The starting design is a nanobody (VHH) directed at a DUF3343 domain-containing protein from Actinoalloteichus. Every structure and outcome described here comes from computation, and none has been measured.

Target sequence: MADLVTVIVRFLPGVVGETWRTSHLVPVDIEVGIPETVSTYCGVRIARGTAEVLEAYAGMPCELCLLKQPRSGAGA

Starting nanobody: QVQLVESGGGLVQAGGSLRLSCAASGFTSNIIATHWYRQAPGKEREWVAAINLRNGNTHYADSVKGRFTISRDNAKNTVYLQMNSLKPEDTAVYYCNVFREISGRYVNPYWGQGTQVTVSA

Modelled complex:
């Protein structure tokens, strides 16, 4: 049974242009190893070694990732 | 920040046993999972085992099932990897990888520096 959490990632400098180095959100299953390629909520594919993990947002957040991430489940 | 120190590595003959430790310090509240990975020289890092600290579930790579056991102590700041029936192909630097939930929404992974395990024929 999967246990998904959300990790904040950003492409390393030089992998994409600076205007495209937004902070993306990645679902990660904490019960299995991280695969060679992961997908962000907005559908961007990230290969091992091409991105860094952020402890907090830095730079511009990816708006589509924010929109597509699962809701917390709180009513409202 | 979370600081991680792996220990317990060493040189052992095939068929022997070692117990690795992953000790966490610093901001250790809300650690929700610990994984072990290993990397042999010239090879890609390989996932070995995981423990989900929220529910106690454990998972293993096929290559180590039945030989390795991941566990935690009651303090929840140290996770162990008991390695039995060791084989030369288990030779690698072993890394722990800890997941810590922040603000109840996002999770940050942290990595240790690794401990060397060498299994001689």
């Amino acid at each position: 049974m999967a246990d998904l959490v959300t990790v904040i990632v950003r492409f390393l400098p030089g992998v994409v242009g600076e205007t495209w180095r937004t902070s993306h959100l990645v679902p990660v299953d904490i019960e299995v190893g991280i695969p060679e390629t992961v997908s962000t909520y907005c559908g961007v594919r990230i290969a091992r070694g091409t991105a860094e993990v952020l402890e907090a947002y830095a730079g511009m957040p990816c708006e589509l990732c924010l929109l597509k991430q699962p809701r917390s489940g709180a009513g409202a | 920040q979370v600081q991680l120190v792996e220990s317990g590595g060493g040189l052992v003959q095939a068929g022997g046993s070692l117990r690795l430790s992953c000790a966490a310090s610093g901001f250790t509240s809300n650690i929700i999972a610990t994984h072990w990975y290993r990397q042999a020289p010239g090879k890609e890092r390989e996932w070995v085992a995981a423990i989900n600290l929220r529910n106690g579930n454990t998972h293993y790579a096929d290559s180590v099932k039945g030989r390795f056991t991941i566990s935690r102590d009651n303090a929840k700041n140290t996770v162990y990897l008991q390695m039995n029936s060791l084989k030369p192909e288990d030779t690698a630097v072993y890394y722990c990888n800890v997941f810590r939930e922040i603000s109840g929404r996002y999770v940050n992974p942290y990595w240790g520096q690794g401990t060397q395990v060498t299994v001689s024929a």

Residues are numbered sequentially along each chain, not by an antibody scheme. The nanobody's CDR1, CDR2 and nearby framework gather around the target loop from I30 to I34, with several CDR2 side chains hydrogen bonding to target E31. CDR3 lies along the target strand from V5 to I8 and also reaches target V53 and E55. Each step mutates the nanobody and is compared with the reference, the best design so far.

## Step 1: A33D

A33, in CDR1, rests against target I30. Should we expect A33D to boost binding?

Prediction: No, expect a steep decline. The variant has no reliable modelled pose, so its contacts are unknown. Aspartate probably pays to shed water beside the nonpolar I30, and target E31 may repel it.

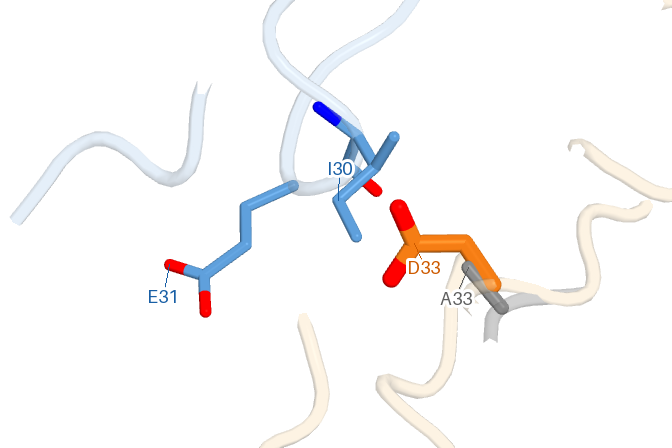
A33D laid onto the reference pose near target I30 and E31, with the old side chain gray, the new one orange and target residues blue. Each close-up shows one of several predicted models, with close polar atoms joined by dashes; some don't hold up in repeat predictions, and the text doesn't count them.

## Step 2: R105S

R105, in CDR3, hydrogen bonds to target Q69. Up, down or flat: how does R105S affect binding?

Prediction: Flat. Serine gives up that bond, but its backbone pairs with the backbone of target T6, and nanobody Y106 now bonds to Q69. These replacements may make up for the loss.

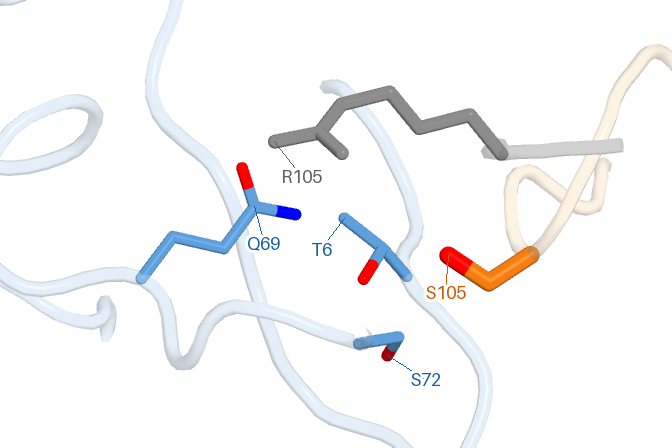
R105S with target T6, Q69 and S72.

## Step 3: I32H

I32, in CDR1, lies against target I30. Will I32H let the nanobody engage the target more strongly?

Prediction: No, far less strongly. No dependable pose emerges. The likely cause is that a flat, polar ring substitutes poorly for isoleucine in a contact between two hydrocarbon side chains.

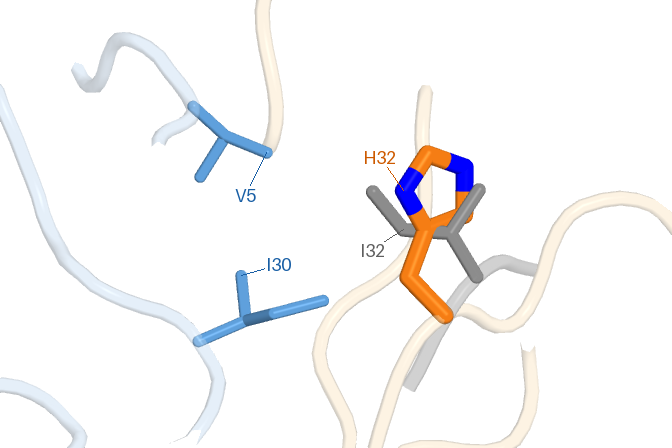
I32H with target V5 and I30.

## Step 4: R105Y

R105Y puts an aromatic ring in place of the CDR3 arginine that bonds to target Q69. Should it be considered a downgrade from the reference?

Prediction: No, essentially a lateral move. Tyrosine leans on target S72 and G73 instead. Since both a small and a bulky residue are accepted, this position probably has room to spare.

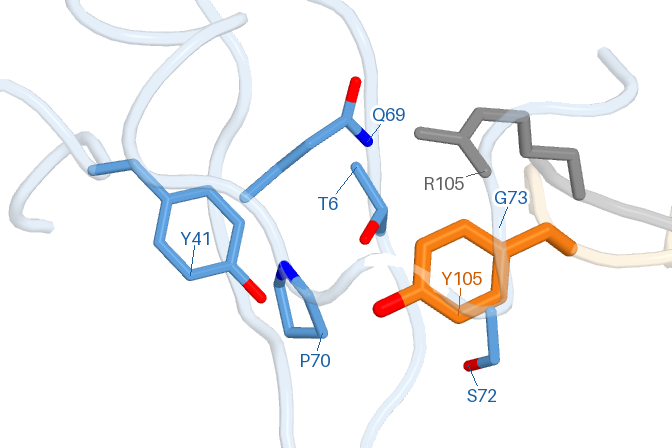
R105Y with target Q69, P70, S72 and G73.

## Step 5: R105E

R105E reverses the charge of the same partner of target Q69. Is there reason to worry about binding?

Prediction: No, it seems to leave binding alone. Glutamate hydrogen bonds to target T6 and Q69 and also pairs with T6 through its backbone. Those partners are neutral, which may explain why either charge serves.

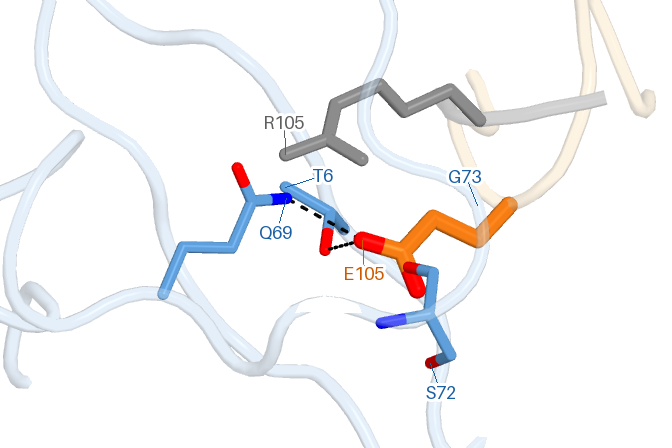
R105E with target T6, Q69 and S72.

## Step 6: V107F

V107, in CDR3, touches target V5 and makes a backbone hydrogen bond with the backbone of target T6. Is V107F likely to boost binding?

Prediction: No, expect no change. Phenylalanine keeps both interactions. Elsewhere, nanobody I102 takes over from N108 against target E55, and R105 bonds to the backbone of target P70. The larger ring appears to fit without adding a net benefit.

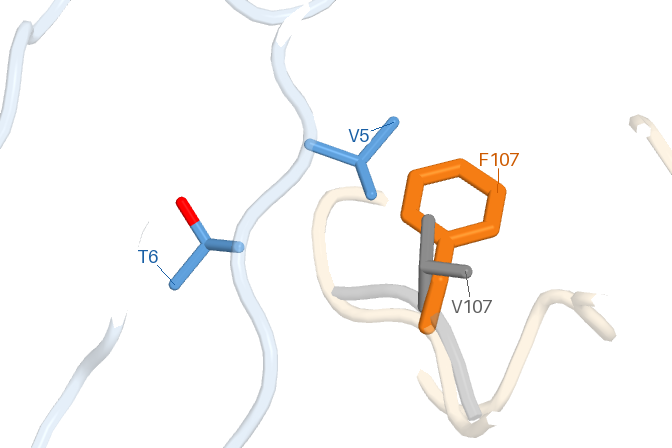
V107F with target V5 and T6.

## Step 7: N52G

N52, in CDR2, hydrogen bonds to target D3 and E31 and sits against E31. Does N52G send binding up or down, or leave it flat?

Prediction: Down, by a wide margin. The complex cannot be modelled with confidence. Glycine has no side chain to bridge these acidic residues, and its flexibility may also loosen the loop that presents nanobody N55 and N57 to E31.

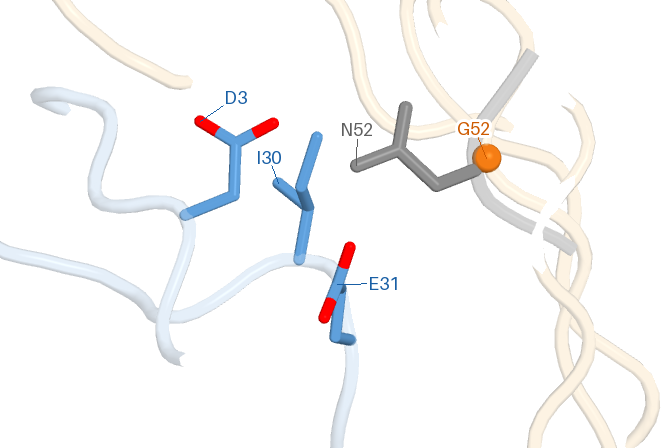
N52G laid onto the reference pose near target D3, I30 and E31.

## Step 8: Y106E

Y106, in CDR3, covers target T6 and I8. Will the nanobody engage more strongly with Y106E?

Prediction: No, less strongly. Glutamate still touches I8 but loses T6, while nanobody R105 gains a backbone bond to T6 and contact with target Q69. A narrow, charged side chain is probably a poor cover for this largely nonpolar patch.

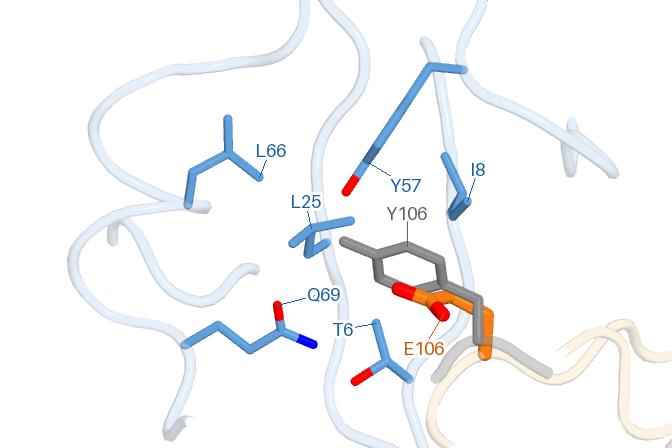
Y106E with target T6, I8, L25 and Y57.

## Step 9: N108T

N108, in CDR3, rests on target E55. Would N108T be a downgrade?

Prediction: No, an upgrade, and the variant becomes the reference. Threonine rests on E55 too, so the contacts do not explain the gain. One possibility is that threonine, which favors extended backbones, steadies CDR3 along the target strand.

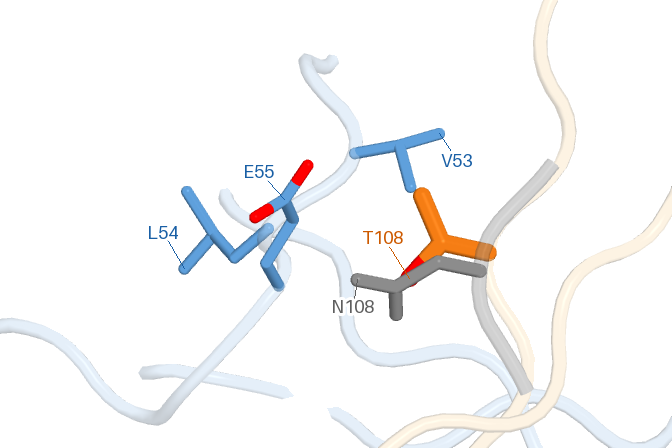
N108T with target V53, L54 and E55.

## Step 10: F99I

In the reference, which now carries T108, CDR3 residue F99 presses on target V28 and I30. Should we fear for binding with F99I?

Prediction: Yes, binding is predicted to worsen. Isoleucine only grazes I30, and nanobody P109 loses target V7. New bonds from the backbone of nanobody R105 to target T6 and from Y106 to target Q69 do not compensate. Isoleucine is hydrophobic but seems to lack the ring's reach.

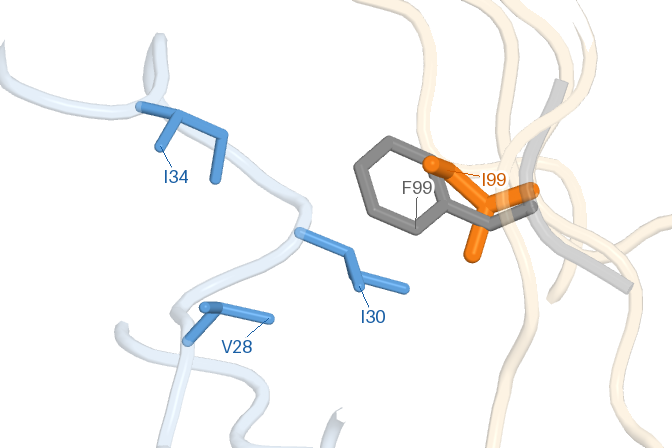
F99I with target V28, I30 and I34.

## Step 11: A33H

A33H enlarges the CDR1 alanine that meets target I30. Should we expect a boost in binding?

Prediction: No, expect a decline. Histidine touches target I30 and E31 and hydrogen bonds to E31, and nanobody P109 reaches target I34. However, framework Y37 loses its bond to the I34 backbone, W47 leaves target V32, and E44 moves away from the like charge of target E36. The ring may shift the nanobody off its seat. Together with A33D, this suggests a site suited to a small, nonpolar residue.

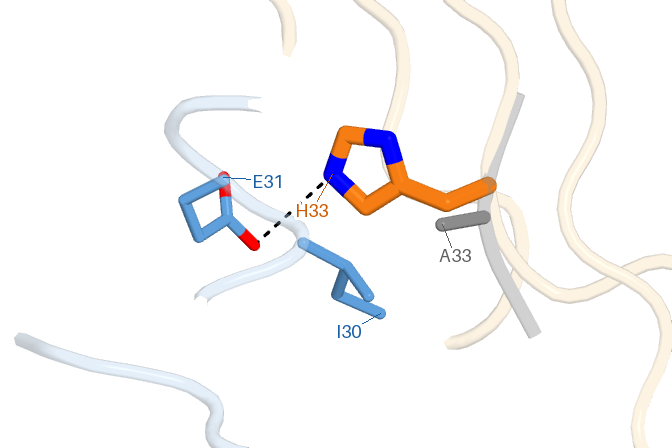
A33H with target I30 and E31.

## Step 12: V107I

V107I adds one carbon to the CDR3 valine that touches target V5 and pairs with the T6 backbone. Is the effect on binding up, down or flat?

Prediction: Down, and sharply. Isoleucine keeps the same contacts, which leaves the drop unexplained. Size alone is an unlikely cause, since the larger phenylalanine was tolerated, although that was before N108T.

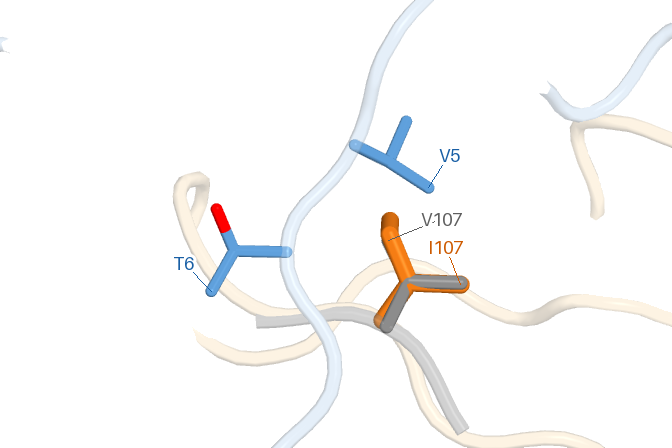
V107I with target V5 and T6.

## Step 13: P109I

P109, in CDR3, nestles against target V7 and V53. Will P109I make the nanobody engage more strongly?

Prediction: Yes, more strongly, and the mutation joins N108T in the reference. Isoleucine only brushes target V7, I34 and V53, while nanobody R100 gains a salt bridge to target E55. Tighter packing at 109 is thus an unlikely explanation. Removing proline's backbone constraint may let CDR3 settle more favorably.

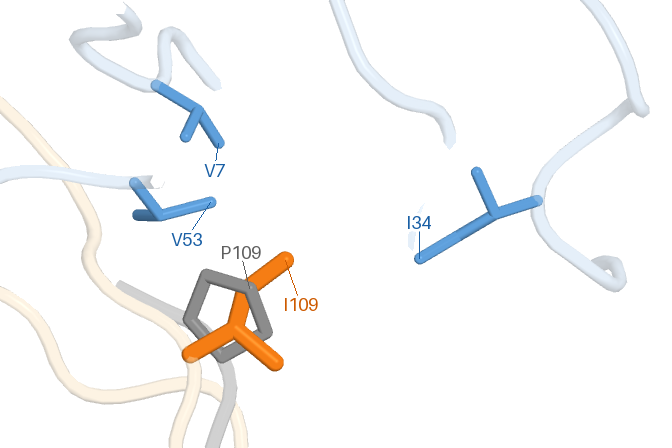
P109I with target V7, I34 and V53.

## Step 14: F99Y

F99Y adds a hydroxyl to the CDR3 ring lying on target V28 and I30. Does it count as a downgrade from the reference, now carrying T108 and I109?

Prediction: No, it is about level. Tyrosine keeps both partners. Set beside the decline with isoleucine, this suggests that the ring does the work and the hydroxyl matters little.

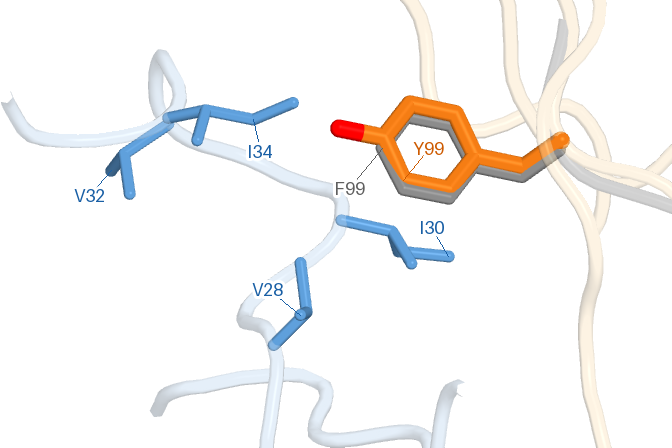
F99Y with target V28, I30, V32 and I34.

## Step 15: R100L

R100, in CDR3, forms a salt bridge with target E55. Might R100L harm binding?

Prediction: No, binding looks much the same. Leucine makes no lasting contact with the target, and nanobody Y106 loses a hydrogen bond to target Y57. The salt bridge therefore seems dispensable, and is probably not the main source of the gain from P109I.

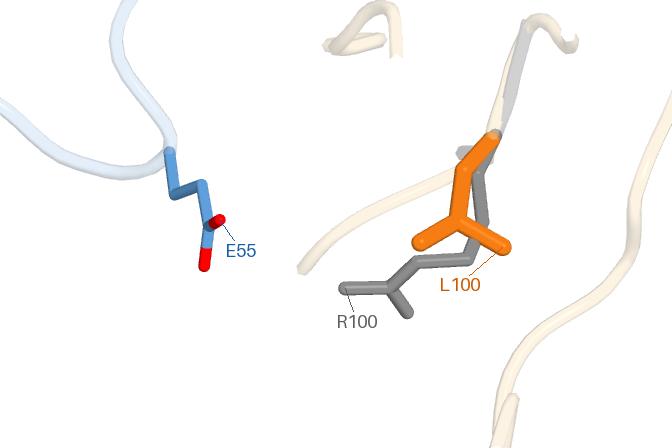
R100L with target E55.

## Step 16: R105V

R105V places a short, nonpolar residue where the CDR3 arginine bonds to target Q69. Can we expect it to boost binding?

Prediction: No, expect no real change. Valine merely skims target T6. Nanobody R100 loses its salt bridge to target E55, while framework R45 gains a backbone hydrogen bond with target R48. As with serine, tyrosine and glutamate, the interface appears to depend little on this side chain.

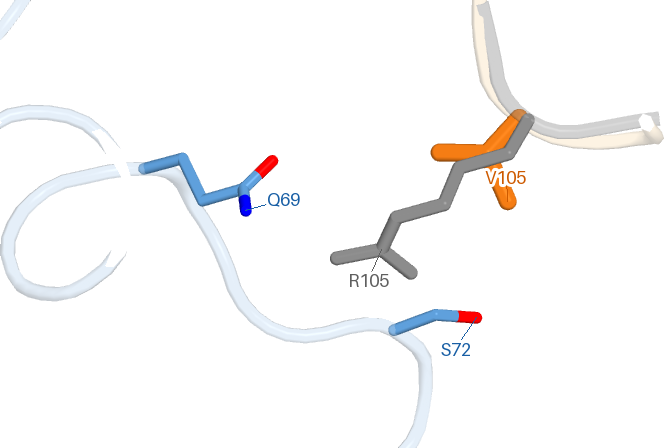
R105V with target Q69 and S72.

## The resulting design

The best design carries N108T and P109I. It is predicted to bind far better than the starting nanobody, though its modelled interface is only moderately confident.

Final nanobody: QVQLVESGGGLVQAGGSLRLSCAASGFTSNIIATHWYRQAPGKEREWVAAINLRNGNTHYADSVKGRFTISRDNAKNTVYLQMNSLKPEDTAVYYCNVFREISGRYVTIYWGQGTQVTVSA

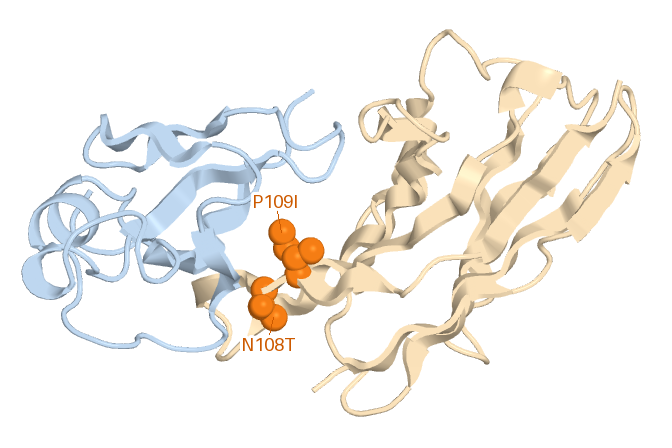
The whole final complex, with the target pale blue, the nanobody pale orange and the side chains that differ from the start as orange spheres.

## What this target wants

Around target I30, the predictions favor nonpolar side chains of matching shape: isoleucine at nanobody position 32, alanine at 33, and phenylalanine or tyrosine at 99, where the ring also reaches target V28. Beside target D3 and E31, they favor keeping the hydrogen bonding amide of N52.

Along the target strand, they favor tyrosine at 106 over target T6 and I8, and valine at 107, where phenylalanine was also tolerated in the starting design. Threonine at 108 and isoleucine at 109 give the predicted gains, possibly through the conformation of CDR3. Position 105 accepts varied chemistry, and 100 can do without its charge.

The predictions argue against histidine at 32 or 33, aspartate at 33, glycine at 52, glutamate at 106, and isoleucine at 99 or 107. They also caution against judging a mutation by its own contacts: A33H adds a hydrogen bond yet is predicted to bind worse, while P109I touches the target only lightly and is predicted to bind better.